# Side-chain replacements in an antibody Fv against a DUF3874 domain-containing protein

The target is a DUF3874 domain-containing protein from Bacteroidaceae.

Target sequence: MEEGVEFEVLVLQQYCEQWLPAKEVTDYTVFKTSQQIQDELSEMVDISINDITFNLLKIGFKIAINPEGKPAWMMQRR

Starting Fv, with each chain numbered sequentially: VH: QVQLQESGPGLVKPSQTLSLTCSFSGFSLSTSGYGVGWIRQPSGKGLEWLAHIVSLDKYYYNPSLKSRLTISKDTSKNQVSLKITSVTAADTAVYFCARLRRKTRPFDSWGQGTLVTVSS VL: DIQMTQSTSSLSASVGDRVTITCRASQSVGKGLNWYQQKPGKAVKLLIYWISNLYSGVPSRFSGSGSGTDYTLTISSLQQEDFATYFCQQVFYVPFTFGQGTKLEIK

Here is the predicted structure of the unmutated complex.
Amino acid sequence: MEEGVEFEVLVLQQYCEQWLPAKEVTDYTVFKTSQQIQDELSEMVDISINDITFNLLKIGFKIAINPEGKPAWMMQRR
Amino acid sequence: QVQLQESGPGLVKPSQTLSLTCSFSGFSLSTSGYGVGWIRQPSGKGLEWLAHIVSLDKYYYNPSLKSRLTISKDTSKNQVSLKITSVTAADTAVYFCARLRRKTRPFDSWGQGTLVTVSS
Amino acid sequence: DIQMTQSTSSLSASVGDRVTITCRASQSVGKGLNWYQQKPGKAVKLLIYWISNLYSGVPSRFSGSGSGTDYTLTISSLQQEDFATYFCQQVFYVPFTFGQGTKLEIK
Repeated sequence: MEEGVEFEVLVLQQYCEQWLPAKEVTDYTVFKTSQQIQDELSEMVDISINDITFNLLKIGFKIAINPEGKPAWMMQRR
Repeated sequence: QVQLQESGPGLVKPSQTLSLTCSFSGFSLSTSGYGVGWIRQPSGKGLEWLAHIVSLDKYYYNPSLKSRLTISKDTSKNQVSLKITSVTAADTAVYFCARLRRKTRPFDSWGQGTLVTVSS
Repeated sequence: DIQMTQSTSSLSASVGDRVTITCRASQSVGKGLNWYQQKPGKAVKLLIYWISNLYSGVPSRFSGSGSGTDYTLTISSLQQEDFATYFCQQVFYVPFTFGQGTKLEIK
């Protein structure tokens, strides 16, 4: 019997399909903190910051300091 | 009052495509908070979740059947449809549609079900 | 897939009895555990969602509990209309899986 995929993780994976990982800051970089992602997903699921962090790293997203001085994921709209 | 009603062909030959329609009233997929899903029950057996749609654009499928399943909607008619390709005798079952709450995911209102038999 | 096991396939009881139906998950499903009632020729009814929340319109004699991998549905005083088949379902992992069912019959 195979372990199932957590529904919250599946929802996060679908969210991530609209984004491309950014390797460096450009004029097209969109910054999203893990808290922002959690808030955006809250109508569908309650997903932890730790799960967001783990899964975004696994997909290939990178963190940088955003213009407000906070750690945030570097993304580009697909 | 929430109501759901399944309609289907009754009898389908092996290798053909099974098409089912769920007509519902008392709620809308265009309003937040609800979805519609499909569950089947072979004779004398348990229930199997097949697929559901939530909101207008989020689709979830049972992975073991995903290559054969398509769920679709017609929001203006309050209908959700399911297609199952390449059917075999294993697809013989009573098919239910049911309303699903988006976040907590219970199926809180069910249709009466429609029997589909796959036979030559 | 997460297997949901209802070890008792059929249970006989009398009106007025306290009845407990059990469901075991192959691993913890958090709070994502629901209970349903099915009668022949009738639509399936939701009884309990997320372990212990009684769905609107369900009589208070129904209750649910669970921890770890073990979950129970309890009917405190069985009524004639409660003879049916009962299914648990987990909604934490995809695919959402059901127990095989426990048929409650008149003794």

All structures and binding effects described here are computed predictions, not measurements.

## Light-chain CDR3 and heavy-chain position 103

The first variant combines light-chain F92N and F96V. F92 lies against target E6 and shares a backbone hydrogen bond with target F7, which F96 also contacts. Due to these replacements, the predicted interaction is severely undermined. The variant cannot be placed reliably on the target. Lost aromatic packing is a plausible cause, though the two effects cannot be separated.

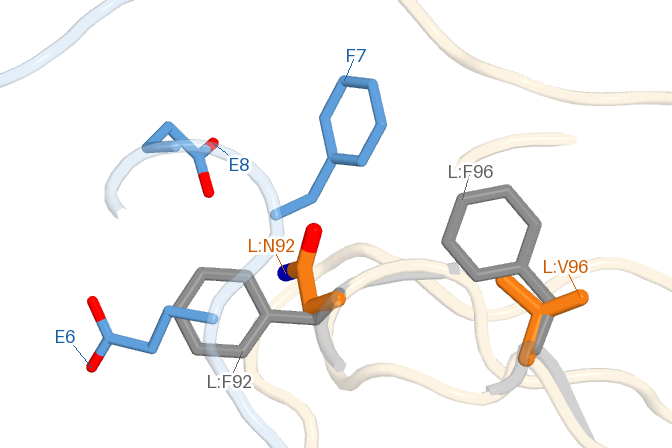
Light-chain F92N and F96V overlaid on the earlier pose, with old side chains gray, new ones orange and target E6, F7 and E8 blue. Here and below, any dashes link polar atoms that lie close in one sampled model; the text follows the consensus of the predictions, so the two can differ.

Heavy-chain K103R comes with light-chain Y93K. K103 hydrogen-bonds to the target S42 backbone, touches V45 and forms a salt bridge with D46, while Y93 covers target G4, V5 and E6. Once both are in the sequence, predicted affinity is much lower. No dependable binding mode emerges. Arginine preserves the charge, so the lost tyrosine ring may matter more.

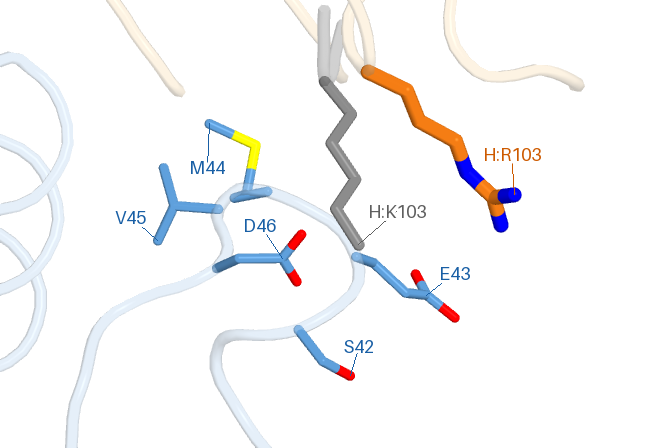
Heavy-chain K103R overlaid on the earlier pose, beside target S42 through D46.

Light-chain V94R and F96G alter two neighbors of target F7. V94 also touches target L10 and pairs its backbone with that of V5. According to the structural model, these replacements sharply decrease binding. The arrangement of the complex becomes uncertain, perhaps because a long, charged side chain and a missing ring suit this hydrophobic patch poorly.

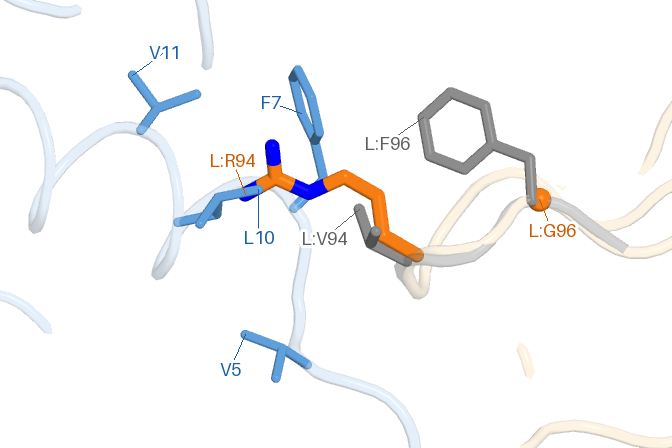
Light-chain V94R and F96G overlaid on the earlier pose, beside target V5, F7, L10 and V11.

Light-chain V94P changes only the valine that hydrogen-bonds to target V5. Modelled engagement of the target wanes drastically, leaving no well-defined complex. Proline lacks an amide hydrogen and restricts the backbone, so it probably disrupts that pairing.

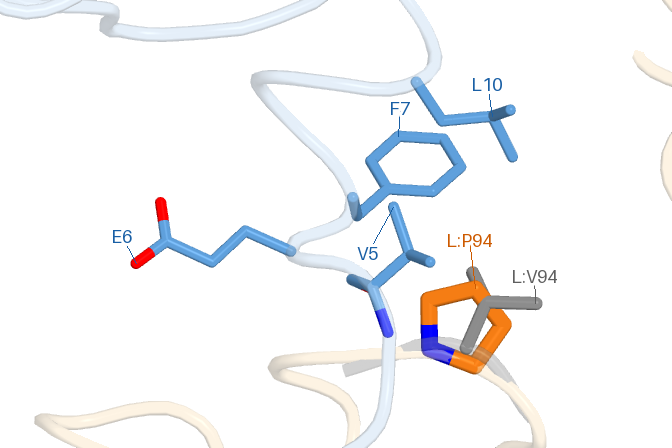
Light-chain V94P overlaid on the earlier pose, beside target V5, E6, F7 and L10.

Light-chain F92L and Y93K replace the two rings resting on target E6. When it comes to this pair, predicted binding gets far worse. There is no reliable structure to explain the loss, although both variants containing Y93K fare similarly. The starting design remains the running best.

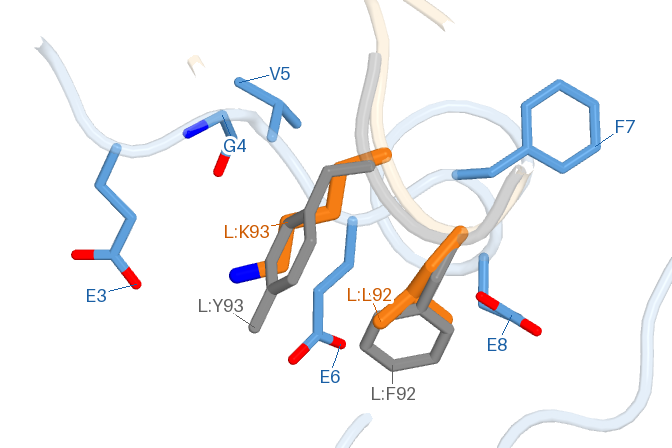
Light-chain F92L and Y93K overlaid on the earlier pose, beside target E3 through E8.

## Heavy-chain loops and their light-chain partners

Heavy-chain R102K replaces an arginine that touches target E43 and M44, forming both a salt bridge with E43 and a hydrogen bond to its backbone. The variant is predicted to bind more avidly than the running best and is carried forward. Lysine keeps the packing and salt bridge but loses the hydrogen bond. Elsewhere, heavy-chain Y60 reaches target V11, while heavy-chain K103 leaves target V45 and heavy-chain R105 loses its salt bridge with target E8. These mixed changes do not clearly explain the gain.

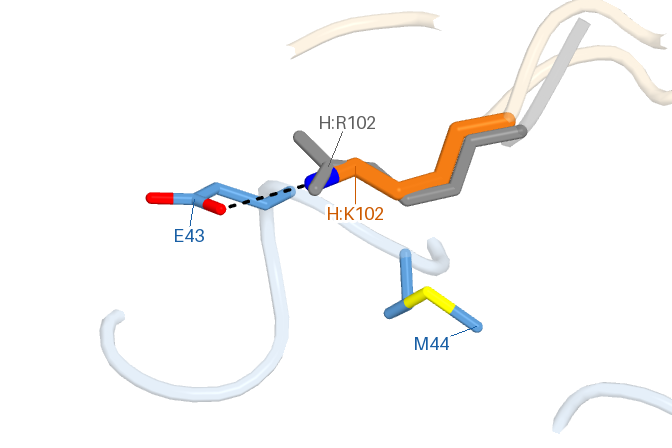
Heavy-chain R102K beside target E43 and M44.

Heavy-chain Y60F is paired with light-chain F92R. Y60 sits among target F7, L10, V11, Q14 and M44 and hydrogen-bonds to Q14, while F92 rests on target E6. Due to these replacements, the computed interaction is reinforced, and both enter the running best. F60 retains the packing without the hydrogen bond, and R92 keeps the backbone bond to target F7 while forming a salt bridge with E6. Heavy-chain K103 and R105 recover their lost contacts. Better charge complementarity may contribute, but neither replacement is tested alone.

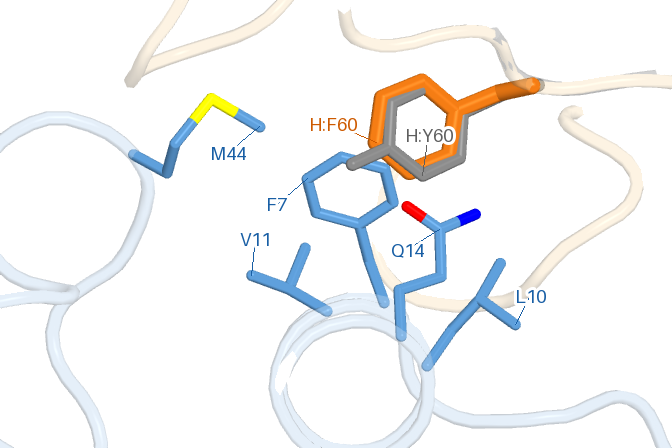
Heavy-chain Y60F among target F7, L10, V11, Q14 and M44.

Heavy-chain F60A and light-chain V94Y change two residues that both contact target F7 and L10. Once they are in the sequence, expected affinity is far lower. The Fv has no convincing placement. Alanine may leave a cavity, and tyrosine may crowd the space that valine fills.

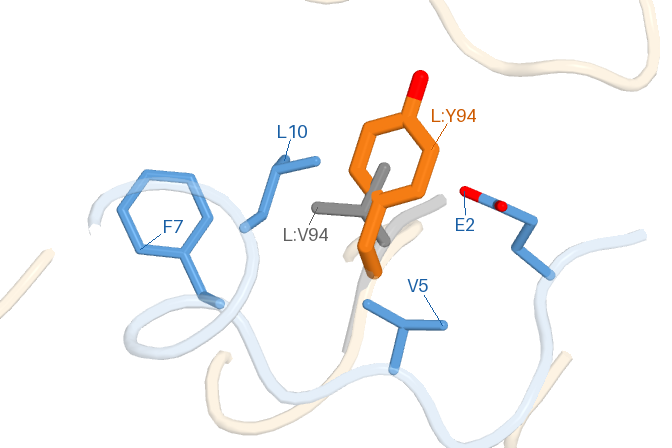
Light-chain V94Y beside target E2, V5, F7 and L10.

Heavy-chain F60L replaces the same ring, alongside light-chain R92K at the salt bridge with target E6. According to the structural model, the pair decreases binding. L60 reaches target F7 and L10 but not V11, Q14 or M44, and K92 touches target E6 without a salt bridge. Heavy-chain K102 also loses its packing on target E43 and M44, where heavy-chain K103 and S55, respectively, gain contact. Leucine may be too small for this site, although the lysine could share responsibility.

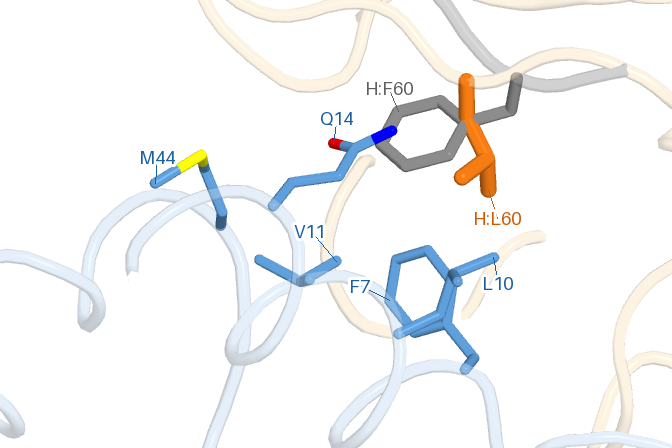
Heavy-chain F60L among target F7, L10, V11, Q14 and M44.

## The target's N-terminal loop and neighboring helices

Light-chain Y93D replaces only the ring lying along target G4, V5 and E6. Predicted engagement wanes steeply, and no trustworthy complex is obtained. Aspartate probably sacrifices packing while bringing negative charge to an already acidic stretch.

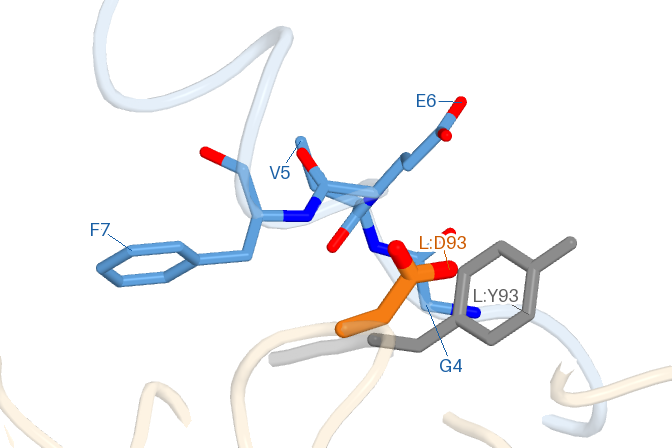
Light-chain Y93D overlaid on the earlier pose, beside target G4 through F7.

Light-chain Q27Y alters a CDR1 residue that only grazes target E2 and E3. With this replacement, modelled binding stays about where it was, and the running best keeps glutamine. The tyrosine settles against target E3, but this peripheral contact apparently adds little.

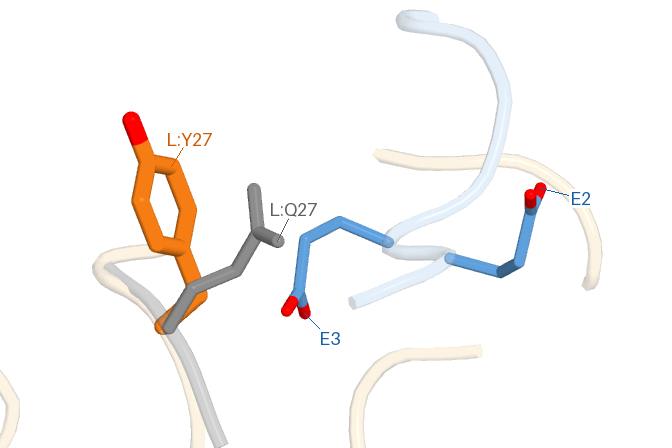
Light-chain Q27Y beside target E2 and E3.

Heavy-chain K102Y and R105V replace the salt-bridge partners of target E43 and E8, respectively. The variant is expected to bind far less avidly than the running best. Y102 still touches target E43 and M44, and V105 still touches target F7, but both salt bridges disappear. Packing alone seems a poor substitute for these charge pairs.

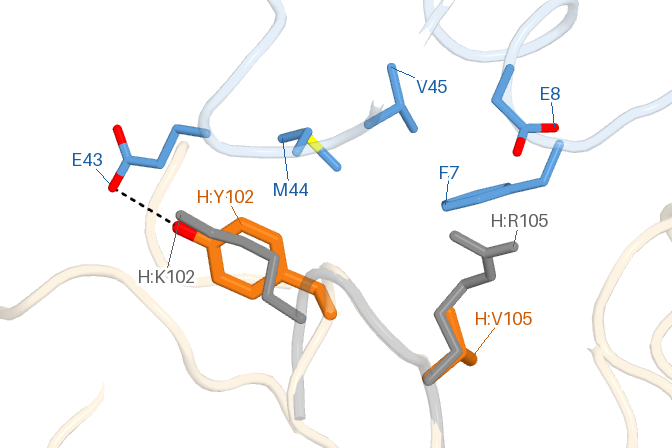
Heavy-chain K102Y and R105V beside target F7, E8, E43, M44 and V45.

Light-chain Y93V puts a branched side chain in place of the ring over target G4, V5 and E6. Due to Y93V, the predicted interaction is undermined, though less than with aspartate. Valine contacts target G4 and V5 but misses E6. Despite new contacts elsewhere, hydrogen bonds are lost between light-chain V94 and target V5 and between heavy-chain Y59 and target Q14. The tyrosine may therefore help align the wider interface.

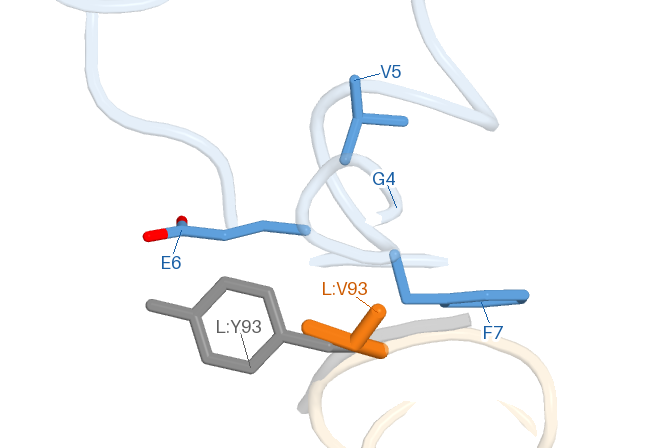
Light-chain Y93V beside target G4 through F7.

## Positions around target E6, E8 and E43

Heavy-chain K102R and light-chain R92K exchange the basic residues paired with target E43 and E6, respectively. Once both are in the sequence, computed affinity is higher, and this variant becomes the running best. R102 keeps its salt bridge and regains the hydrogen bond to the target E43 backbone, while K92 forms salt bridges with both target E6 and E8. These additions may explain the gain, but context seems to matter: lysine outranks arginine at heavy-chain 102 in the starting background, and K92 forms neither bridge alongside heavy-chain L60.

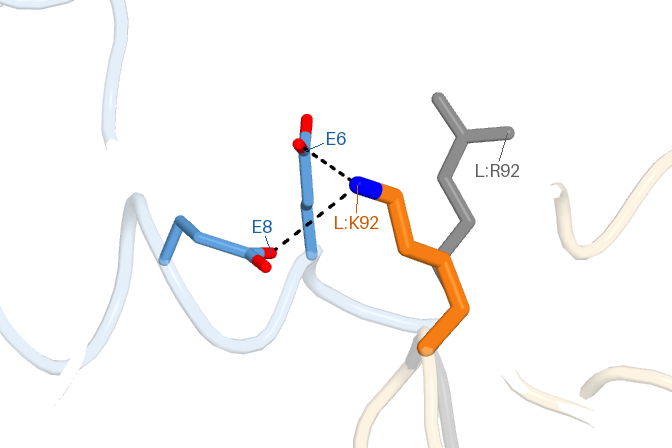
Light-chain R92K beside target E6 and E8.

Heavy-chain R102Y and light-chain F96L replace the arginine on target E43 and M44 and a ring against target F7. According to the structural model, they decrease binding. Y102 retains only target M44, and L96 makes no persistent contact, although heavy-chain H52 now touches target F7. The lost E43 interactions, the lost aromatic packing or both could be responsible.

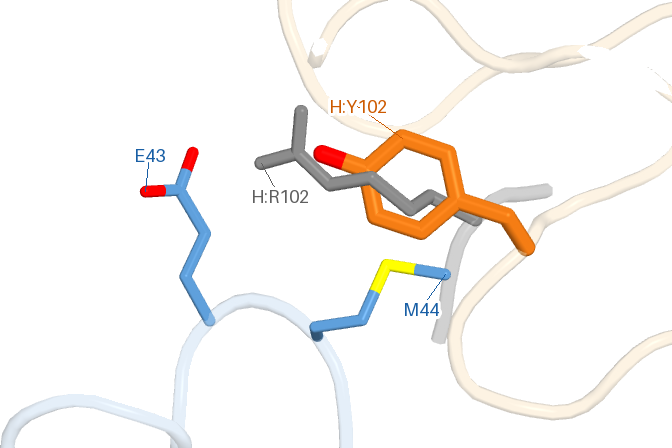
Heavy-chain R102Y beside target E43 and M44.

Light-chain K92E reverses the charge of the residue bridging target E6 and E8. Predicted engagement of the target wanes. The backbone bond to target F7 survives, but E92 now lies close to both glutamates. Because this replacement stands alone, it supports a preference for positive over negative charge here.

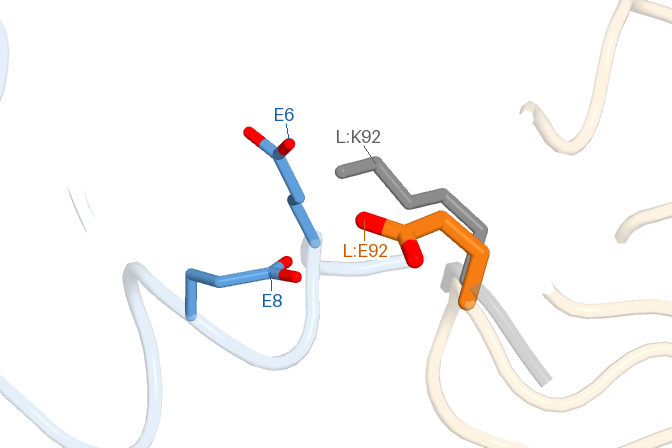
Light-chain K92E beside target E6 and E8.

## The interface as a whole

The best design overall is the variant made by heavy-chain K102R and light-chain R92K. With heavy-chain 102 restored to arginine, its net changes from the start are heavy-chain Y60F and light-chain F92K. It is predicted to bind far better than the starting Fv, with moderate confidence in the modelled interface.

Final sequence: VH: QVQLQESGPGLVKPSQTLSLTCSFSGFSLSTSGYGVGWIRQPSGKGLEWLAHIVSLDKYFYNPSLKSRLTISKDTSKNQVSLKITSVTAADTAVYFCARLRRKTRPFDSWGQGTLVTVSS VL: DIQMTQSTSSLSASVGDRVTITCRASQSVGKGLNWYQQKPGKAVKLLIYWISNLYSGVPSRFSGSGSGTDYTLTISSLQQEDFATYFCQQVKYVPFTFGQGTKLEIK

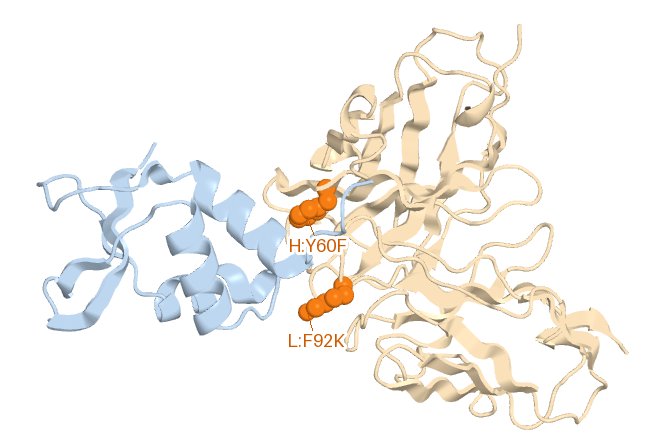
The final complex, with the target pale blue, the binder pale orange and side chains that differ from the start as orange spheres.

The predictions favor a hydrophobic center bordered by positive charge. Phenylalanine at heavy-chain 60 spans target F7, L10, V11, Q14 and M44, while light-chain V94 and F96 add packing around F7. Tyrosine at light-chain 93 covers the target's N-terminal loop, flanked by backbone hydrogen bonds from light-chain 92 and 94.

Around this center, the favored side chains are basic: light-chain 92 faces target E6 and E8, and heavy-chain 102, 103 and 105 face target E43, D46 and E8, respectively. The choice between lysine and arginine appears to depend on the surrounding sequence.

Single replacements argue against acidic residues at light-chain 92 or 93, valine at 93 and proline at 94. Paired replacements, less conclusively, argue against shrinking heavy-chain 60 or light-chain 96, enlarging light-chain 94, or removing the positive charges at heavy-chain 102 and 105.